The target is a PDZ/DHR/GLGF domain protein from Gammaproteobacteria. Its site combines an exposed strand, the loops at either end and a neighbouring helix, and the binder is a nanobody (VHH). Nothing here is measured: the structures are predictions, and every outcome is inferred from them.

Target sequence: MKTIIAALILCFACTGYAGEKGSIGFSGDVAVDGFFNPEIASFKVKEVYADSPAEKAGLMAGDEVLAIEDCEIPGCDTDDAQELMERAPGEELRLKVKTKEGEEKDIVIKVGEPK

Starting nanobody: EVQLVESGGGLVQPGGSLRLSCAASGRTFGDFYLAWYRQAPGKGRELVAGIGPSGGTFYADSVKGRFTISRDNAKNTLYLQMNSLRPEDTAVYYCVARGGYIKFNNNGLRERIDYWGQGTLVTVSS

Predicted structure:
């Protein structure tokens, strides 16, 4: 969702760029295909930080990210994925994940303040 | 950290052949996308050939059919077989390794790091 980013861009002359990246609260390993036009081949959650937005949303270590918003994995361009995950505090980030047990679920993370 | 050392360059007549090698130390090549770039005098660097971790290859149009890229992950070595060499192939040839994994840390994807060798000179002239 880019609506808030678009509003922040309209204020560009005052601040330069869209708002600050908020804290999402996990780390992950991202496999990338393609030398020229890199696409995400897989995105695995490595660690979910304690008391983080990701933990509160139910994300767990070992979950595999199948989509970032409407950008499906495998295939999601790394630049598109980066842009989609640049969320201001208070915005929501939707992930589709597959758990270690094979269950697919939607995770909605309310992005926190920058850390 | 990866250190890359190219070898096999030299002076060769048109129509001749050379085989370039690139040996890596530090980490193994297994997860890397590997490539050969070249830089002719007065020109920018251009991609010559690439090979992915799964063995898929890419060639610049100017070298298709004449050059063959290959990798030997057990020996941690990248190769470029150059046949039917032409004067326009004269350049410094660089080995490049680009990671097939990047990290996501809290709020962003980290940039991939490219490792470059120092280059080996290929001169094709009578």
């Amino acid at each position: 969702m880019k609506t808030i980013i678009a509003a922040l861009i309209l204020c560009f002359a005052c601040t330069g760029y869209a708002g600050e990246k908020g804290s999402i609260g996990f780390s992950g390993d991202v496999a990338v295909d393609g030398f020229f036009n890199p696409e995400i081949a897989s995105f695995k959650v490595k660690e979910v930080y304690a008391d983080s937005p990701a933990e509160k949303a139910g994300l767990m270590a070992g979950d595999e990210v199948l989509a970032i918003e409407d950008c499906e994995i495998p295939g999601c361009d790394t630049d598109d994925a980066q842009e989609l995950m640049e969320r201001a505090p208070g915005e929501e980030l939707r992930l589709k994940v597959k758990t270690k047990e094979g269950e697919e679920k939607d995770i909605v993370i309310k992005v926190g303040e920058p850390k | 950290e990866v250190q890359l050392v190219e070898s096999g360059g030299g002076l060769v007549q048109p129509g001749g052949s050379l085989r370039l090698s690139c040996a890596a130390s530090g980490r193994t090549f297994g997860d890397f996308y590997l490539a050969w770039y070249r830089q002719a005098p007065g020109k920018g660097r251009e991609l010559v050939a690439g090979i992915g971790p799964s063995g898929g290859t890419f060639y610049a149009d100017s070298v298709k059919g004449r050059f063959t890229i290959s990798r030997d992950n057990a020996k941690n070595t990248l190769y470029l077989q150059m046949n039917s060499l032409r004067p326009e192939d004269t350049a410094v040839y660089y080995c490049v390794a680009r990671g097939g994994y990047i990290k996501f840390n809290n709020n962003g994807l980290r940039e991939r790091i490219d490792y470059w060798g120092q280059g080996t000179l290929v001169t094709v002239s009578s």

Numbering is sequential along each chain, with no antibody scheme, and residues belong to the nanobody unless marked as the target's. At the start, CDR3 runs along the exposed strand, with G100, I102 and F104 making backbone hydrogen bonds to target V32, V30 and G28, respectively. N106 bonds to target S23 through F26, and L109 rests against the helix. CDR1, CDR2 and framework residues surround target F35 and F36. Each design is built from, and compared with, the best so far, called the baseline.

With G100I + F104N + N105L + N106M, the modelled interface deteriorates sharply. No reliable pose emerges, so only the old contacts offer clues. F104 lay against target F26, G28, F43 and M85, while N106 bonded to the loop preceding the strand. Making the first polar and the second nonpolar plausibly mismatches both sites.

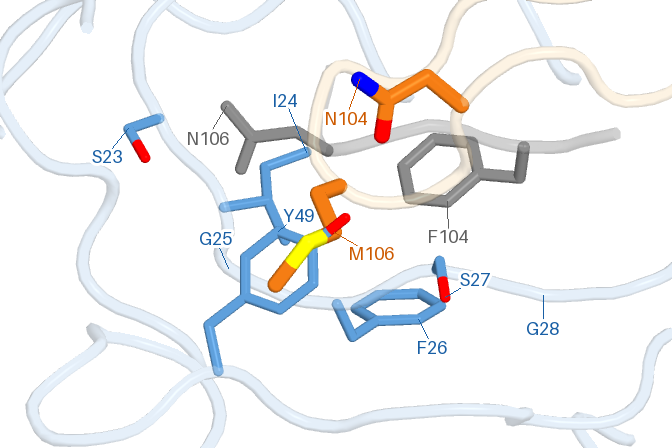
N106M and F104N are laid onto the earlier pose, with old side chains in gray, new ones in orange, and target residues, including S23, F26 and Y49, in blue. Throughout, dashed lines are the polar contacts of just the one model drawn; only those that persist from model to model count as bonds in the text.

R98S + G100V + K103D + N107D also makes the modelled interface much worse, leaving the nanobody's placement uncertain. R98 had bonded to the backbone of target F35, and K103 had formed a salt bridge with target D29. Aspartate at 103 could turn that attraction into repulsion, though its effect is not isolated.

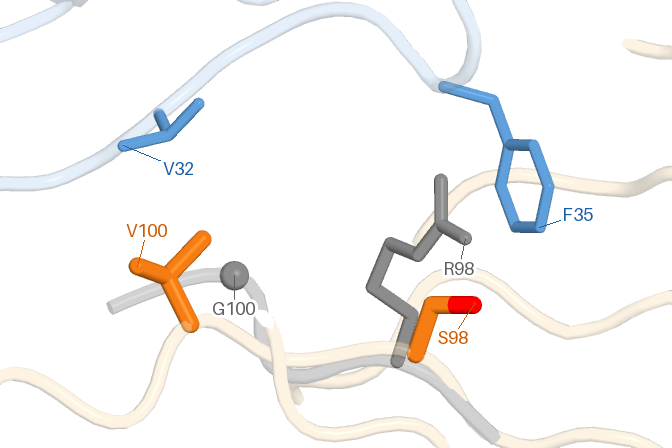
G100V and R98S are laid onto the earlier pose beside target V32 and F35.

The next design carries G100S + K103T + F104L + N106D, and the modelled interface deteriorates. Again the pose is too uncertain to read. The substitutions remove both the salt-bridging lysine and the aromatic ring at 104, either of which might matter.

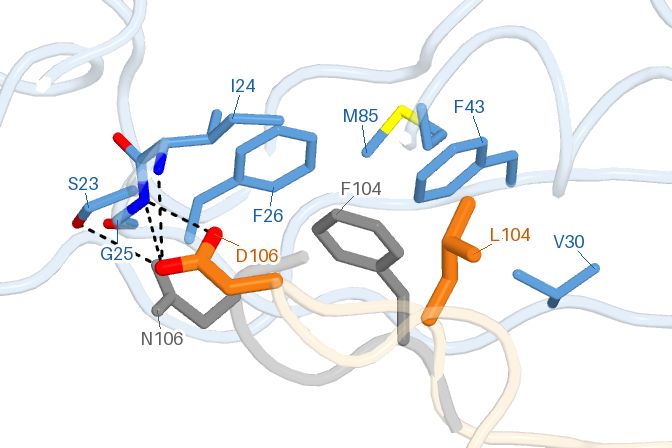
N106D and F104L are shown with target S23 through F26, V30, F43 and M85.

G100K + Y101F + F104K + L109Y brings a large deterioration, with no dependable model of the complex. Lysine at 104 would put a charge among the nonpolar target side chains that surrounded phenylalanine. Burying a charge is usually costly, but the other substitutions may contribute.

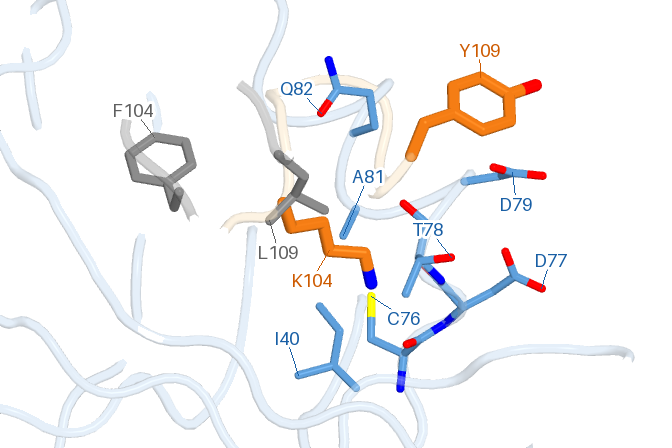
F104K and L109Y are laid onto the earlier pose near target I40, T78, A81 and Q82.

With Y33N + P53I + N106D + L109F, the modelled interface improves greatly, and all four substitutions enter the baseline. Where leucine touched target Q82 and M85, the larger F109 also reaches target V30, I40, F43 and A81, apparently filling the space between strand and helix. In CDR2, I53 meets target V32 and D33 where proline had no stable contact, and S54 gains hydrogen bonds to target D33. In CDR1, N33 adds a bond to the backbone of target V32. D106 keeps bonds to target I24 and G25 but loses asparagine's other contacts. No single substitution can take the credit.

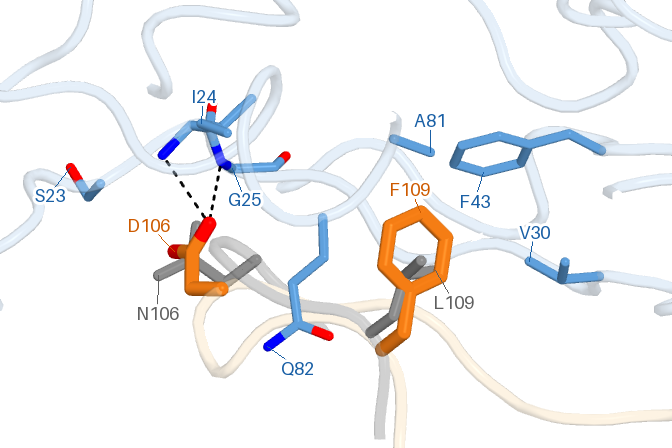
N106D and L109F are shown with target S23 through G25, V30, F43, A81 and Q82.

On this baseline, S54M + G100N + D106L + N107T makes the modelled interface deteriorate steeply. L106 touches target Y49 but loses the bonds to target I24 and G25, while M54 gives up serine's side-chain bond to target D33. Nonpolar contact seems a poor replacement for these polar links.

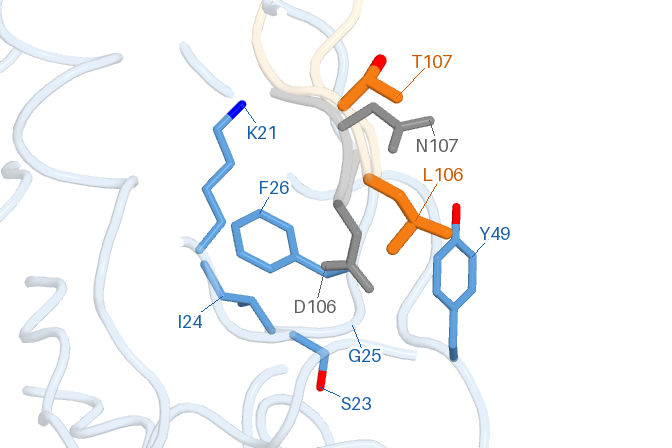
D106L and N107T appear beside target K21, S23 through F26, and Y49.

G100K + Y101N leaves the modelled interface essentially unchanged, and the baseline stays. K100 keeps the backbone bond to target V32, which needs no particular side chain. N101 only grazes target A31, where tyrosine made firmer contact, suggesting that this ring contributes little.

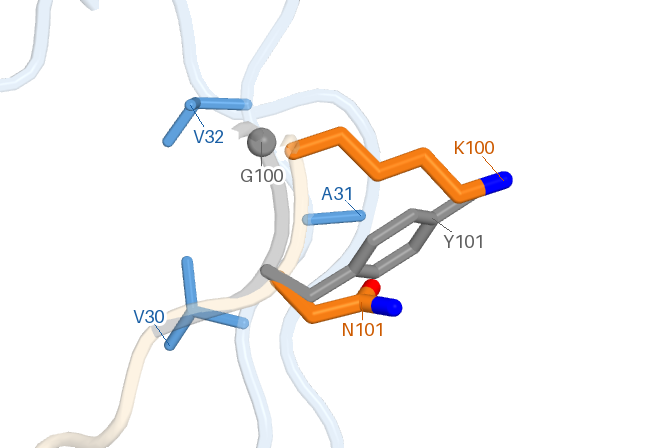
G100K and Y101N are shown along target V30, A31 and V32.

Under V96I + G100R + D106I + G108R, the modelled interface deteriorates. R108 gains a salt bridge with target E86, but I106 trades the bonds to target I24 and G25 for a backbone bond to target F26. I53 also loses its packing, and F109 leaves target M85. Together these losses appear to outweigh the gains.

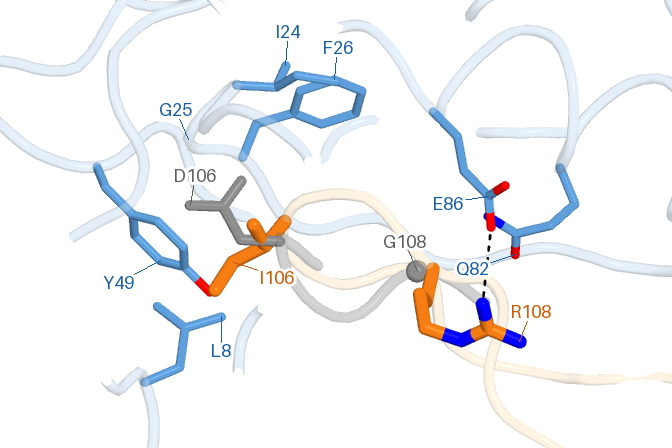
D106I and G108R are drawn with target residues including I24, G25, F26 and E86.

F58D + G108R improves the modelled interface, and both substitutions join the baseline. D58 in CDR2 touches target F36, as phenylalanine did, while R108 sits near the like charge of target K21, so the direct contacts do not explain the gain. Small adjustments elsewhere may help: framework L47 now reaches target F35, and the backbone of N107 bonds to target Q82.

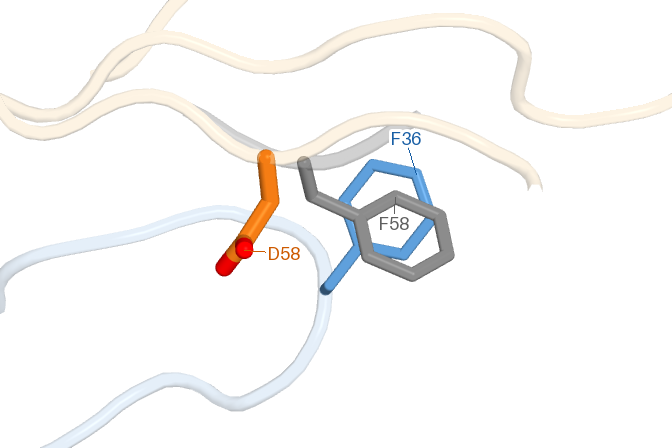
F58D is shown next to target F36.

N33R + R112G makes the modelled interface deteriorate. R33 lies along target V32 through F35 but loses asparagine's bond to the backbone of target V32, and G112 drops arginine's contact with target P38. Either loss could be responsible.

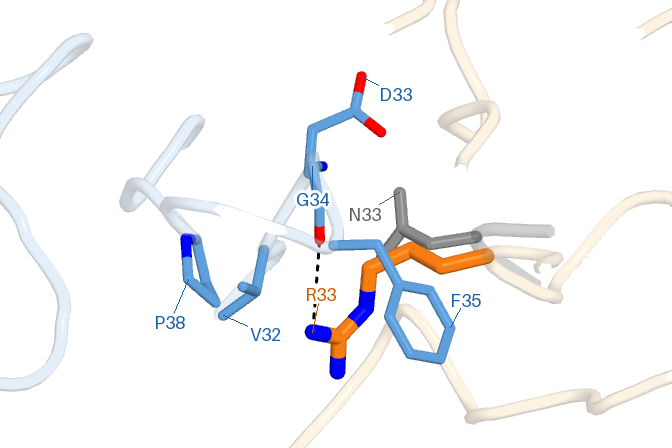
N33R appears with target V32 through F35 and P38.

After A35T + G50R + D58P + D106G, the modelled interface deteriorates severely, and no trustworthy pose remains. A35 and G50 were small residues beside target F35, so larger ones may crowd its ring. Proline could also distort the strand at 58, and glycine removes the hydrogen-bonding side chain at 106.

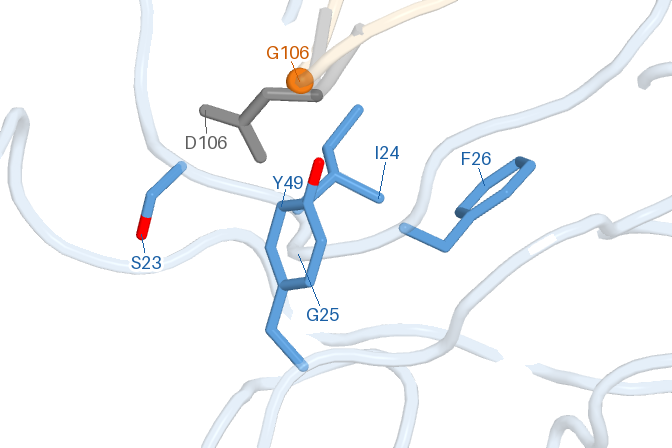
D106G is shown with target S23 through F26 and Y49.

The pair S54K + F104Y gives a poorer modelled interface. Y104 retains phenylalanine's contacts and adds target S27, although its hydroxyl may be unwelcome in such nonpolar surroundings. K54 reaches target A41 but loses the side-chain bond to target D33, which is another plausible cause.

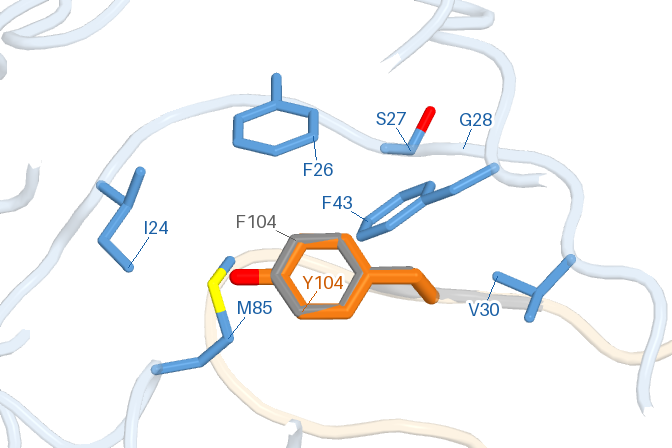
F104Y is drawn among target residues including F26, S27, F43 and M85.

G50V + F109V causes a large deterioration of the modelled interface. V50 gains contact with target F35, but V109 keeps none of the ring's contacts across target V30, I40, F43 and the helix. Valine is probably too short to span that space, though an effect of V50 cannot be excluded.

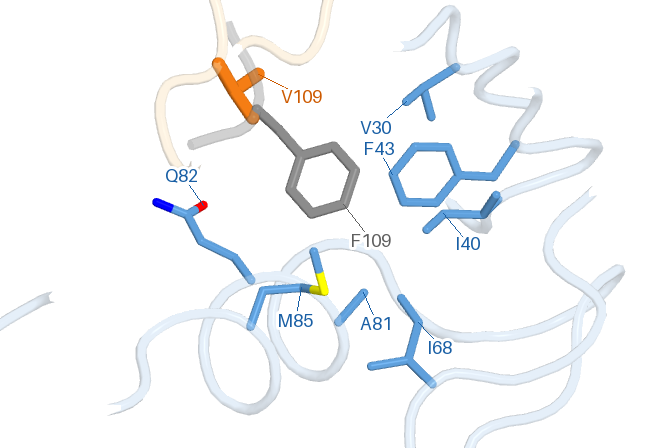
F109V is shown with target V30, I40, F43, I68, A81, Q82 and M85.

With N33S + D58Y, the modelled interface becomes far worse. S33 still bonds to the backbone of target G34 but no longer to target V32, and I53 stops packing against target D33. Y58 keeps the contact with target F36. The visible losses therefore point tentatively to position 33.

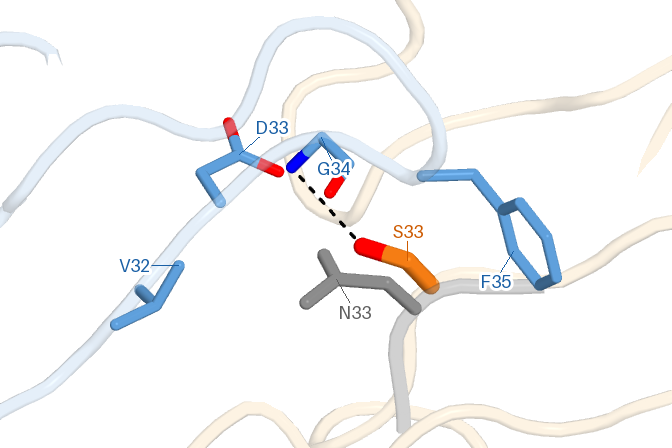
N33S appears beside target V32, D33, G34 and F35.

N33G + D106V likewise makes the modelled interface deteriorate sharply. G33 loses the bonds to target V32 and G34, while V106 keeps only a backbone bond to target F26, giving up target S23, I24 and G25. This design appears to loosen the polar anchors at both ends of the target strand.

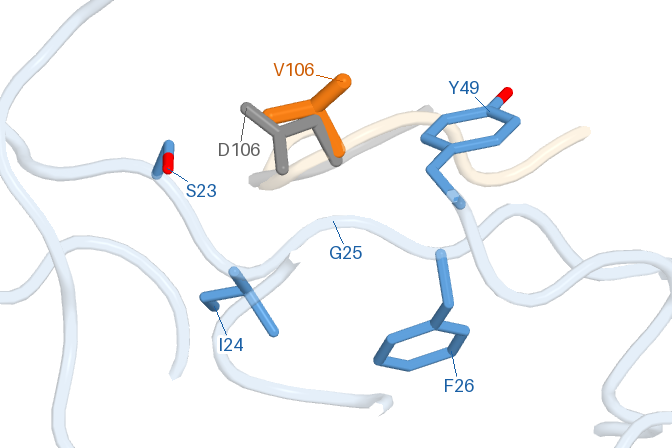
D106V is drawn with target S23 through F26 and Y49.

With G100S + K103P + N107G + R112P, the modelled interface holds about level, and the baseline is kept. Backbone bonds from 100 to target V32 and from 107 to target Q82 survive. The salt bridge to target D29 and the contact with target P38 disappear, suggesting that neither is essential. That makes N33R the likelier cause of the decline under N33R + R112G.

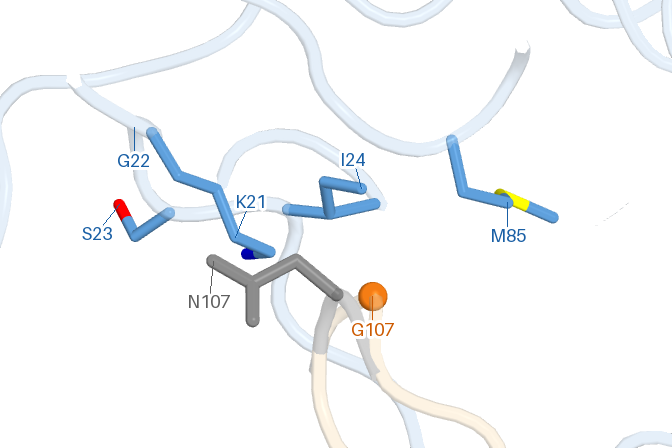
N107G is shown near target K21 through I24 and M85.

A35M + F104I leads to a steep deterioration of the modelled interface. I104 keeps its backbone bond and touches target V30, but no longer reaches target F26 or M85. M35 still meets target F35, yet nearby N33 loses target D33 and G34, perhaps displaced by the added bulk. Both substitutions may do harm.

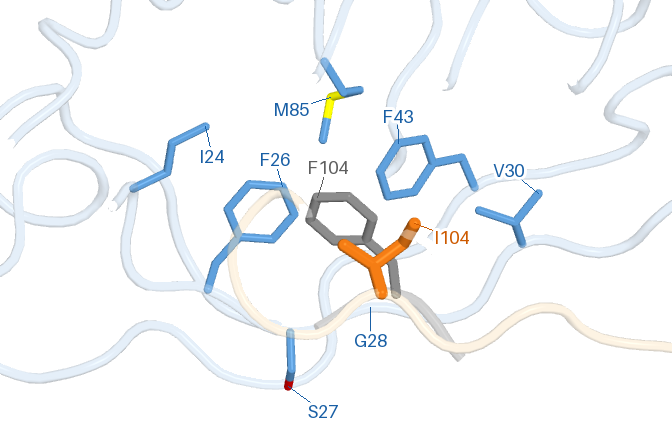
F104I appears among target residues including F26, G28, V30, F43 and M85.

The best design overall carries Y33N + P53I + F58D + N106D + G108R + L109F. Its interface is confidently predicted and greatly improved over the starting model.

Final nanobody: EVQLVESGGGLVQPGGSLRLSCAASGRTFGDFNLAWYRQAPGKGRELVAGIGISGGTDYADSVKGRFTISRDNAKNTLYLQMNSLRPEDTAVYYCVARGGYIKFNDNRFRERIDYWGQGTLVTVSS

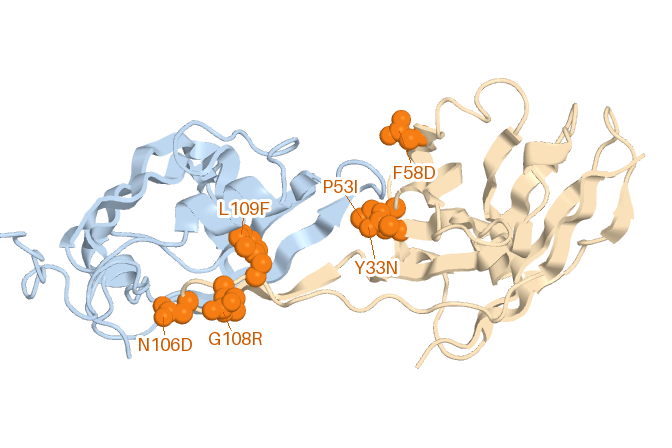
The final complex shows the target in pale blue and the nanobody in pale orange, with side chains that differ from the start as orange spheres.

The predictions favor a CDR3 that pairs its backbone with the target strand through positions 100, 102 and 104, and sets phenylalanines at 104 and 109 against the nonpolar surface around target F43 and M85. They also favor short polar side chains at either end: aspartate at 106 for target S23 through G25, asparagine at 33 for the backbone of target V32 and G34, and serine at 54 for target D33. Isoleucines at 53 and 102 cover target V32, while small residues at 35 and 50 seem to leave room for target F35. D58 and R108 are favored as a pair, for unclear reasons.

Side chains at 100, 101, 103, 107 and 112 appear more forgiving. Since substitutions always come in groups, these assignments remain inferences, but the predictions argue against shrinking either phenylalanine, adding polarity at 104, crowding target F35, or removing the side-chain hydrogen bonds at 33, 54 and 106.